Side-chain replacements in a minibinder against a GNAT family acetyltransferase

The target is a GNAT family acetyltransferase from Pseudomonadota.

Target sequence: MEQGRHLAFSRSPQYARIMSQTSSSSPSLRIETLSGEALVPVLPALARLRLSVFRTWPYLYDGDQAYEQRYLQTYVRSPGAGVVLAWDGARAVGASTCLPMVEEEENVSEPFRKRGWDPARFFYFGESVLLPEYRGCGVGVAFFREREAHAKRVSNCDYATFCSVKRPENHPSRPADWVPLHEFWTRRGFTPFPSLTCRMSWKDVGEAEETEKELTFWIKSLSGAPLPEESKG

Starting binder sequence: MTVFEKFMNVLLEIIGYLEERFPEVAEYFVEFTKFIFREGVDDESVREAYEVYEEFKGMMSKESRAFVLRHLKRLEEVDQ

The predicted pose of the binder on its target:
């Protein structure tokens, strides 16, 4: 039995097995879900990936490595959390996060509680990130499939939910050919709840200070339970 | 940020820097980081981080040793 603090950095059979897996010879996209300590070696790459994608429309997030790494640390310590990774060889090209809503920050669960809904029934899907050159290859579908499988594996939640940022149609940074993902999400079985919103703050690229953004939720039944009915909150 | 979160950020920055330059050394920092996630930060943690560096510094270039030392010095400030 290994003891105490002096054994943390020794090579172990588990470490050797992990290294063997990461030296795959296949160049095809590999999809895997990681939890807990298995996330540690990939956290820096995940932070970089999220920053590069979130700087673009519709998020326009001007974040930094330190805050992204701090955010991602919560997934290492959250018992129900999962991170789905897409690999092209050794390169992380996409990632998608999920965890029980009760393990996420209060700003996410508060709108649900105000409606009389129990946050413990919801599994929260964080944002998915995917490099533009890998879009349209089925990875987005795989991210939803894998997060739903994870949610069913680690919880008894009735629902999956995520939120998406609202941006004005005339926003100066909006790409002319941008197409919203509403139809894609509907095909994944999600229903929009336009009056169910939360607010998150970040600094947009090119701006001096943080501003608050409004996000709206989408909900899918995992267990077959009927979708929640709005109630006075 | 908490003391724990700041400490972990420094270790993750070191790992991110080393993984493309000296992956074998990065592996030791990964295992130390996992240990800190399990046990938390205490009054020995900074010394233990320096011990990982001291044991494996010979595997790194002069430039990379300087990078890692600058980051380890930040741990002393977090421990305050």
């Amino acid at each position: 039995m290994e003891q105490g603090r002096h054994l943390a950095f020794s090579r172990s059979p588990q470490y050797a097995r992990i290294m063997s897996q990461t030296s795959s010879s296949s160049p095809s996209l590999r999809i895997e879900t990681l939890s807990g300590e298995a996330l540690v070696p990939v956290l820096p790459a995940l932070a970089r990936l999220r920053l590069s994608v979130f700087r673009t429309w519709p998020y326009l997030y001007d974040g930094d490595q330190a805050y992204e790494q701090r955010y991602l640390q919560t997934y290492v310590r959250s018992p129900g959390a999962g991170v789905v990774l897409a690999w092209d060889g050794a390169r992380a090209v996409g990632a998608s996060t999920c965890l029980p809503m009760v393990e996420e920050e209060e700003n996410v669960s508060e709108p649900f509680r105000k409606r009389g809904w129990d946050p413990a029934r919801f599994f929260y899907f964080g944002e998915s990130v995917l490099l533009p050159e890998y879009r349209g290859c089925g990875v987005g579908v795989a991210f939803f499939r894998e997060r739903e499988a994870h949610a069913k594996r680690v919880s008894n939640c009735d629902y999956a939910t995520f939120c998406s940022v609202k941006r004005p149609e005339n926003h100066p940074s909006r790409p002319a050919d941008w197409v919203p993902l509403h139809e894609f999400w509907t095909r994944r079985g999600f229903t929009p709840f336009p009056s169910l919103t939360c607010r998150m703050s970040w600094k947009d690229v090119g701006e001096a200070e943080e501003t608050e953004k409004e996000l709206t939720f989408w909900i899918k039944s995992l267990s077959g339970a009927p979708l929640p009915e709005e109630s006075k909150g | 940020m908490t003391v724990f979160e700041k400490f972990m950020n420094v270790l993750l920055e070191i790992i991110g820097y080393l993984e493309e330059r000296f992956p074998e050394v990065a592996e030791y920092f990964v295992e130390f980081t996992k240990f800190i996630f399990r046990e938390g930060v205490d009054d020995e943690s900074v010394r233990e981080a320096y011990e990982v560096y001291e044991e494996f510094k010979g595997m790194m270039s002069k430039e990379s040793r300087a990078f890692v030392l600058r980051h380890l010095k930040r741990l002393e400030e977090v421990d305050q």

All structures and effects on binding described here are computed predictions, not measurements.

The first variant carries E5→L in helix 1 of the binder, and its predicted binding falls far short of the starting design's. The glutamate lies against target R70 and forms a hydrogen bond with target Q73 that involves the backbone. With leucine, the binder cannot be placed reliably on the target. An acidic side chain probably suits the neighborhood of an arginine and a glutamine better than a pure hydrocarbon does. The starting sequence remains the working design.

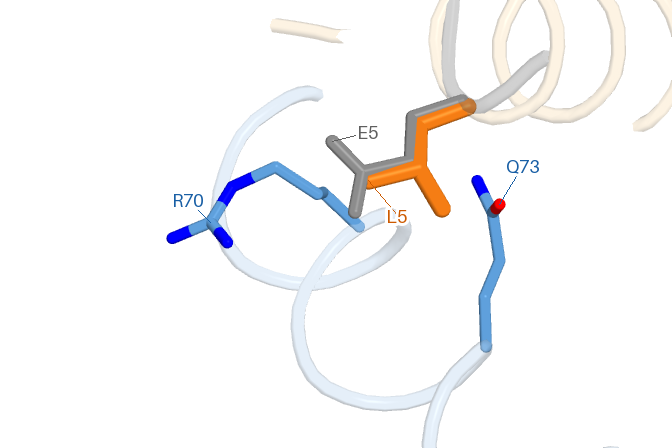
E5→L is overlaid on the earlier pose near target R70 and Q73, with the old side chain in gray, the new one in orange and target residues in blue. Here and below, any dashes link polar atoms that lie close in one sampled model; the text goes by what most predictions agree on, which may be fewer bonds.

The replacement M8→I, also in helix 1, is predicted to give a far better binder. Methionine rests against target Q73, and isoleucine does the same, so the contacts alone do not explain the gain. One possibility is that the shorter, branched isoleucine gives up less freedom of movement than flexible methionine when it settles against the target. I8 becomes part of the working design.

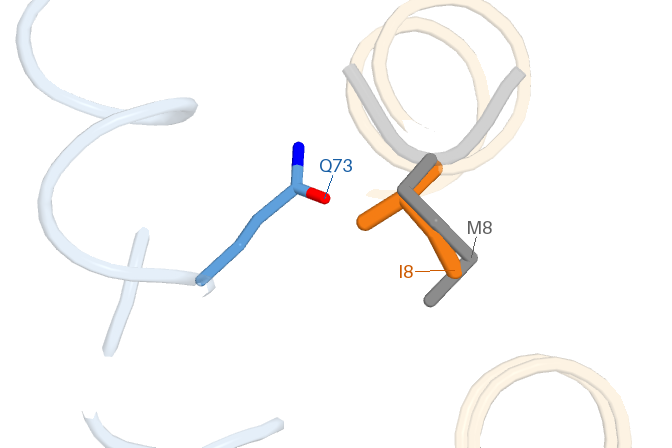
M8→I is shown beside target Q73.

Following L12→R, one turn further along helix 1, the target is expected to be bound far more weakly than by the working design. Leucine nestles against target L43, P44 and Q69, whereas the arginine variant has no dependable binding position. The target's leucine and proline offer a nonpolar surface, and a long, charged side chain would probably have to shed water there with little in return. L12 stays.

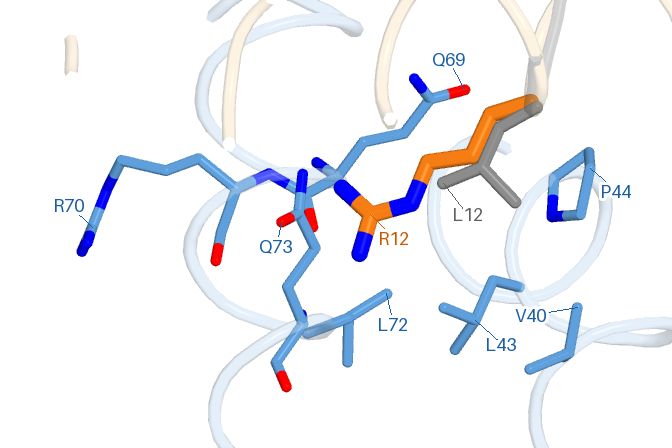
L12→R is overlaid on the earlier pose, among target residues including L43, P44 and Q69.

In helix 2, F37→W is computed to be strongly affinity-reducing. Phenylalanine touches target V40, Q73, V76 and R77, bridging stretches that lie far apart in the target's sequence. With tryptophan, the arrangement of the complex becomes uncertain. Both residues are aromatic, so the likely difficulty is shape: the larger double ring may not fit a space that suits phenylalanine. The working design keeps F37.

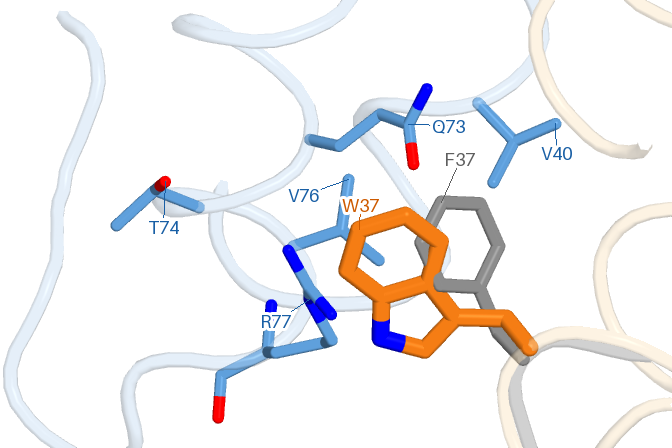
F37→W is overlaid on the earlier pose, with target V40, Q73, T74, V76 and R77.

Back in helix 1, I'd call N9→M a large loss for predicted binding. Asparagine forms hydrogen bonds with the backbone of target A66 and with target Q73. Methionine still leans on A66 but makes neither bond. This suggests that the position depends on the small amide, which can both donate and accept hydrogen bonds, and that nonpolar contact is a poor substitute. N9 is retained.

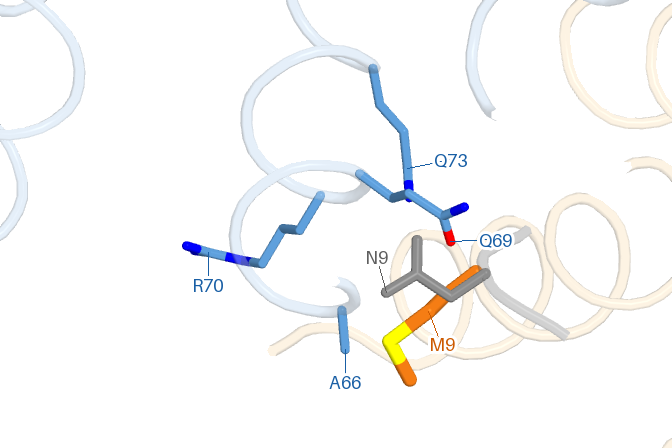
N9→M is shown with target A66, Q69, R70 and Q73.

The next variant has F4→E, near the start of helix 1, and its modelled binding surpasses that of the working design. Phenylalanine lies against target R77, while glutamate forms a salt bridge with the same residue. An aromatic ring can be a reasonable neighbor for arginine, but here an opposite charge appears to be the better partner. E4 joins I8 in the working design.

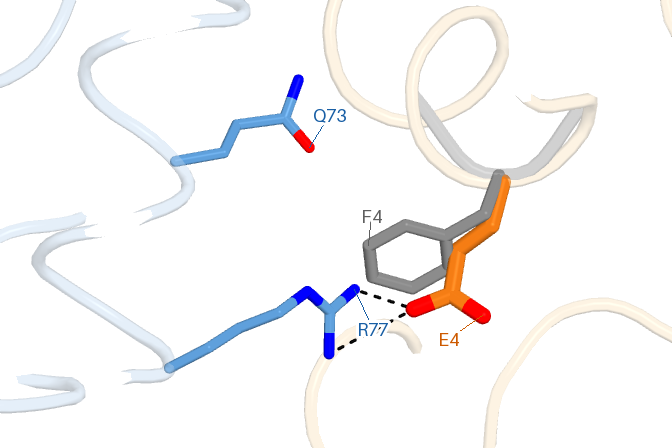
F4→E is shown with target Q73 and R77.

Shortening an acidic side chain in helix 1, E13→D, yields what is predicted to be a better binder. Glutamate only grazes target Q69, whereas aspartate forms a hydrogen bond with it, and the binder shifts on the target. Since the charge is unchanged, the gain plausibly comes from geometry, with the shorter side chain holding its carboxylate where the glutamine's amide can reach it. D13 is carried forward with E4 and I8.

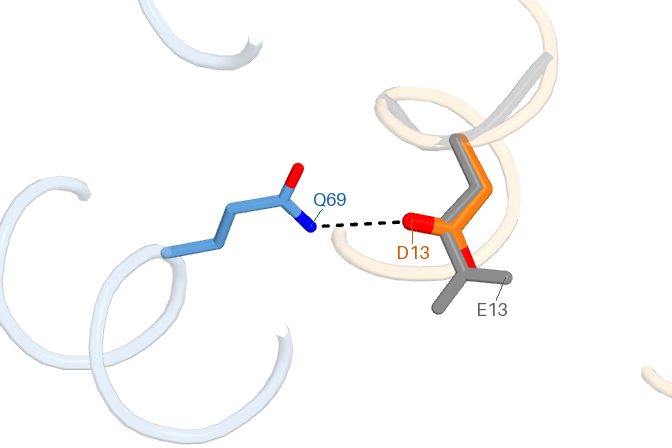
E13→D is shown near target Q69, with the previous binder overlaid on the new pose.

After E24→D, the same shortening applied in helix 2, the target is expected to be bound about as well as by the working design. The glutamate has only a marginal contact with target R17, and the aspartate has no lasting contact at all, although the binder's placement changes. Unlike position 13, this one seems too peripheral for side-chain length to matter. The replacement is not adopted.

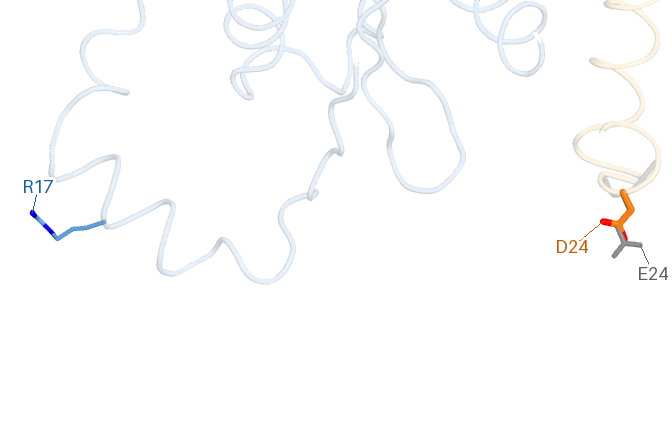
E24→D is shown with target R17.

At the same position, E24→A is computed to be essentially affinity-neutral. The binder again moves, and alanine makes no persistent contact with the target. This variant removes the charge altogether, which suggests that the glutamate's faint brush with target R17 contributes little. Opposite charges near one another do not necessarily form a useful pair. E24 remains.

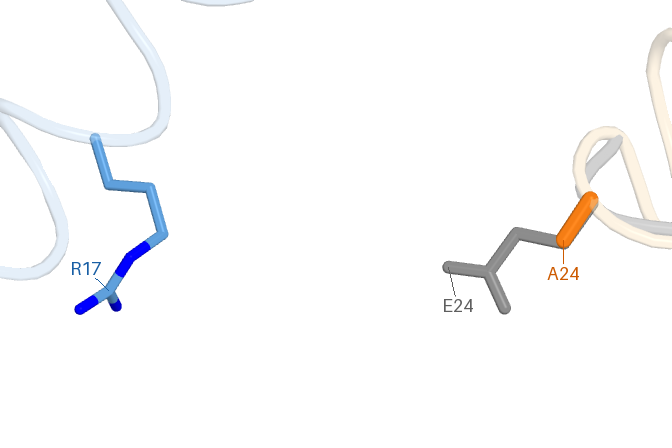
E24→A is shown with target R17.

I'd read G16→I, in helix 1, as a major setback for predicted binding. Glycine scarcely reaches target P44 and R48, and isoleucine presses against both. However, the binder shifts, its I15 loses contact with target P44, and its F37 loses a backbone hydrogen bond with target R77. The added bulk probably acts as a wedge where glycine allows a close approach, so a new local contact has to be weighed against its effects elsewhere. G16 is kept.

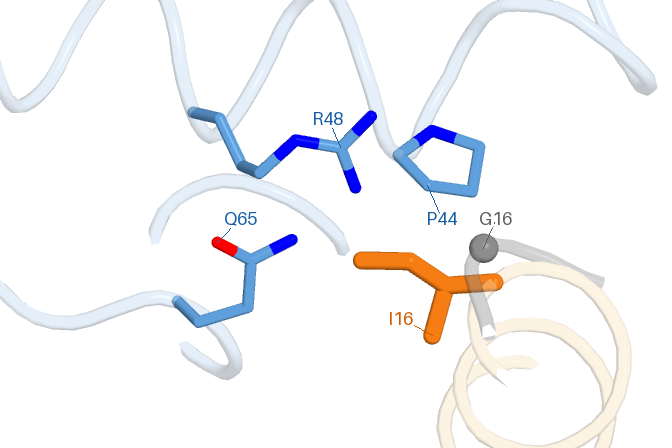
G16→I is shown with target P44, R48 and Q65.

With the neighboring replacement I15→K, modelled binding trails that of the working design by a wide margin. Isoleucine sits against the ring of target P44, and the lysine variant yields no trustworthy picture of the complex. As at binder position 12, a charged residue has replaced a hydrophobic one beside this proline, supporting the inference that the patch prefers a nonpolar cover. I15 stays in place.

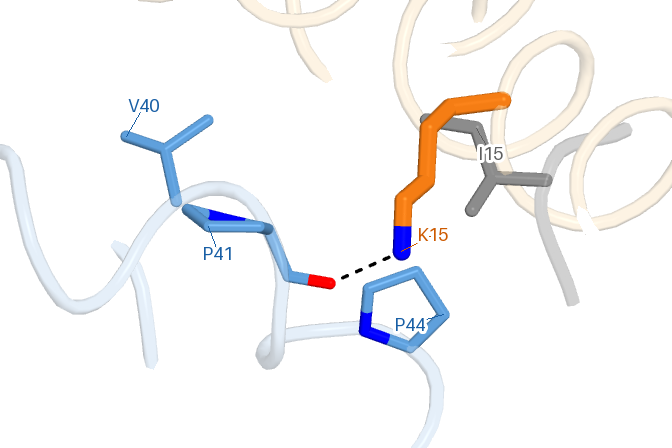
I15→K is overlaid on the earlier pose, near target V40, P41 and P44.

Returning to helix 2, F37→Y is predicted to make a worse binder. Tyrosine preserves the contacts with target V40, V76 and R77, including the backbone hydrogen bond with R77, but the contact with target Q73 disappears and the binder repositions. The penalty is milder than with tryptophan. Together, the two variants suggest a snug site where even an added hydroxyl is hard to accommodate. F37 is again retained.

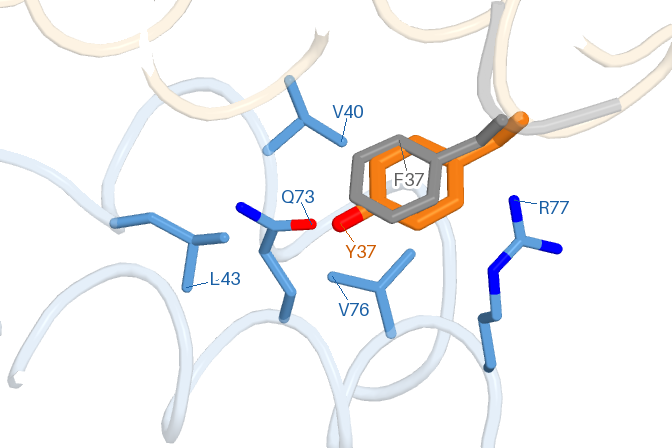
F37→Y is shown with target V40, L43, Q73, V76 and R77.

Following N9→D in helix 1, the target is expected to be held far less well than by the working design. Aspartate forms a hydrogen bond with target Q69 in place of asparagine's bonds with the target's A66 backbone and Q73, and binder F37 loses its backbone hydrogen bond with target R77. The two side chains are nearly the same size, but charged aspartate cannot donate a hydrogen bond, as a backbone carbonyl would require. Methionine's side chain cannot either, so the missing donor could account for both results. N9 remains.

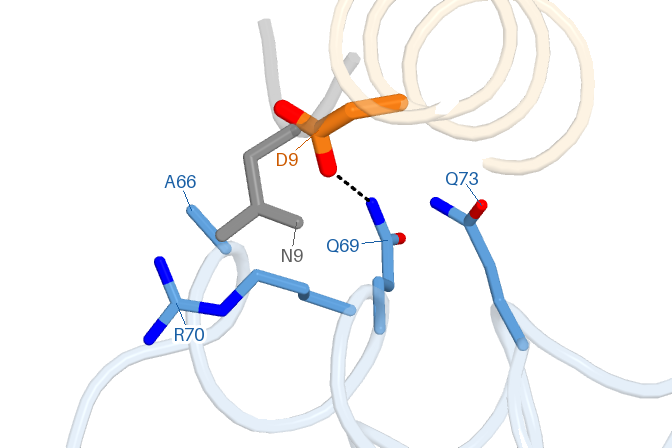
N9→D is shown with target A66, Q69, R70 and Q73.

The helix 2 replacement E27→L is modelled as roughly neutral for affinity. Neither the glutamate in the working design nor the leucine keeps a stable contact with the target. That probably explains why so large a change in chemistry has so little effect, since added hydrophobic surface needs a partner to help the interface. The working design keeps E27.

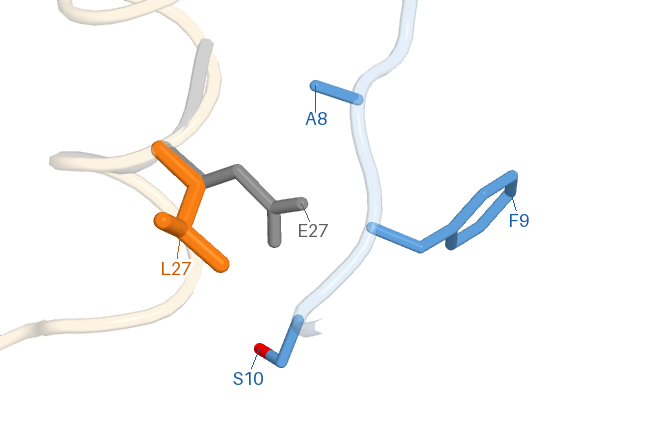
E27→L is shown with target A8, F9 and S10, with the previous binder overlaid on the new pose.

Further along helix 2, I'd count K34→H as a heavy loss in predicted binding. Lysine lies along target E37 and V40, while the histidine variant cannot be positioned with any certainty. Lysine's long, flexible chain can offer hydrocarbon to the valine and a positive charge near the glutamate. Histidine is shorter, stiffer and mostly uncharged at neutral pH, so it probably fills neither role well. K34 is kept.

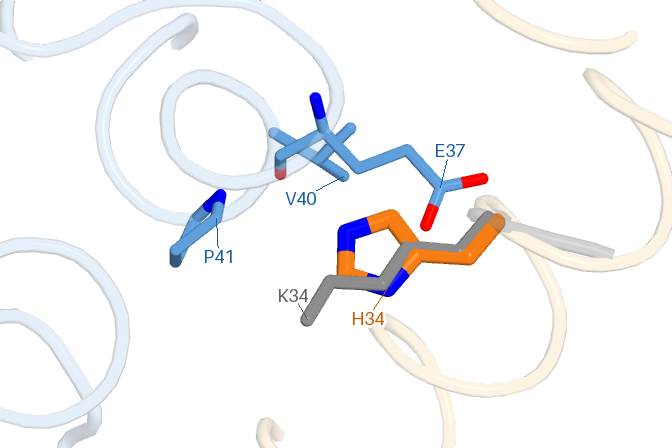
K34→H is overlaid on the earlier pose, with target E37, V40 and P41.

The best design in the series is F4→E/M8→I/E13→D. It is predicted to bind far better than the starting design, and its interface is modelled with confidence.

Final binder sequence: MTVEEKFINVLLDIIGYLEERFPEVAEYFVEFTKFIFREGVDDESVREAYEVYEEFKGMMSKESRAFVLRHLKRLEEVDQ

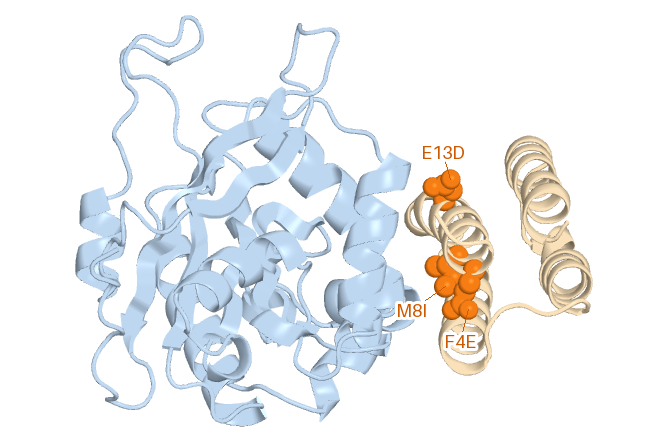
The whole final complex is shown with the target in pale blue, the binder in pale orange and the side chains of F4→E/M8→I/E13→D as orange spheres.

The predictions favor a binder whose first helix matches a polar stretch of the target and then covers a nonpolar patch. On the polar side, binder E4 and E5 form salt bridges with target R77 and R70 respectively, and a compact, branched I8 rests on target Q73. The amide of binder N9 bonds with target A66 and Q73, and the short acid D13 with target Q69. Hydrophobic binder residues L12 and I15 cover the area around target P44, with glycine preferred over isoleucine at position 16.

On the second helix, the predictions favor phenylalanine at position 37, set among target V40, Q73, V76 and R77, and lysine at position 34, beside target E37 and V40. Binder V30, T33 and R38 also meet the target, R38 through a salt bridge with E37, as does M1 at the start of the chain, though no variant tests them. Binder positions 24 and 27 tolerate the replacements tried. The changes to avoid, as modelled, are leucine at binder position 5, loss of the amide at 9, positive charge at 12 or 15, bulk at 16, histidine at 34 and an aromatic side chain larger than phenylalanine at 37.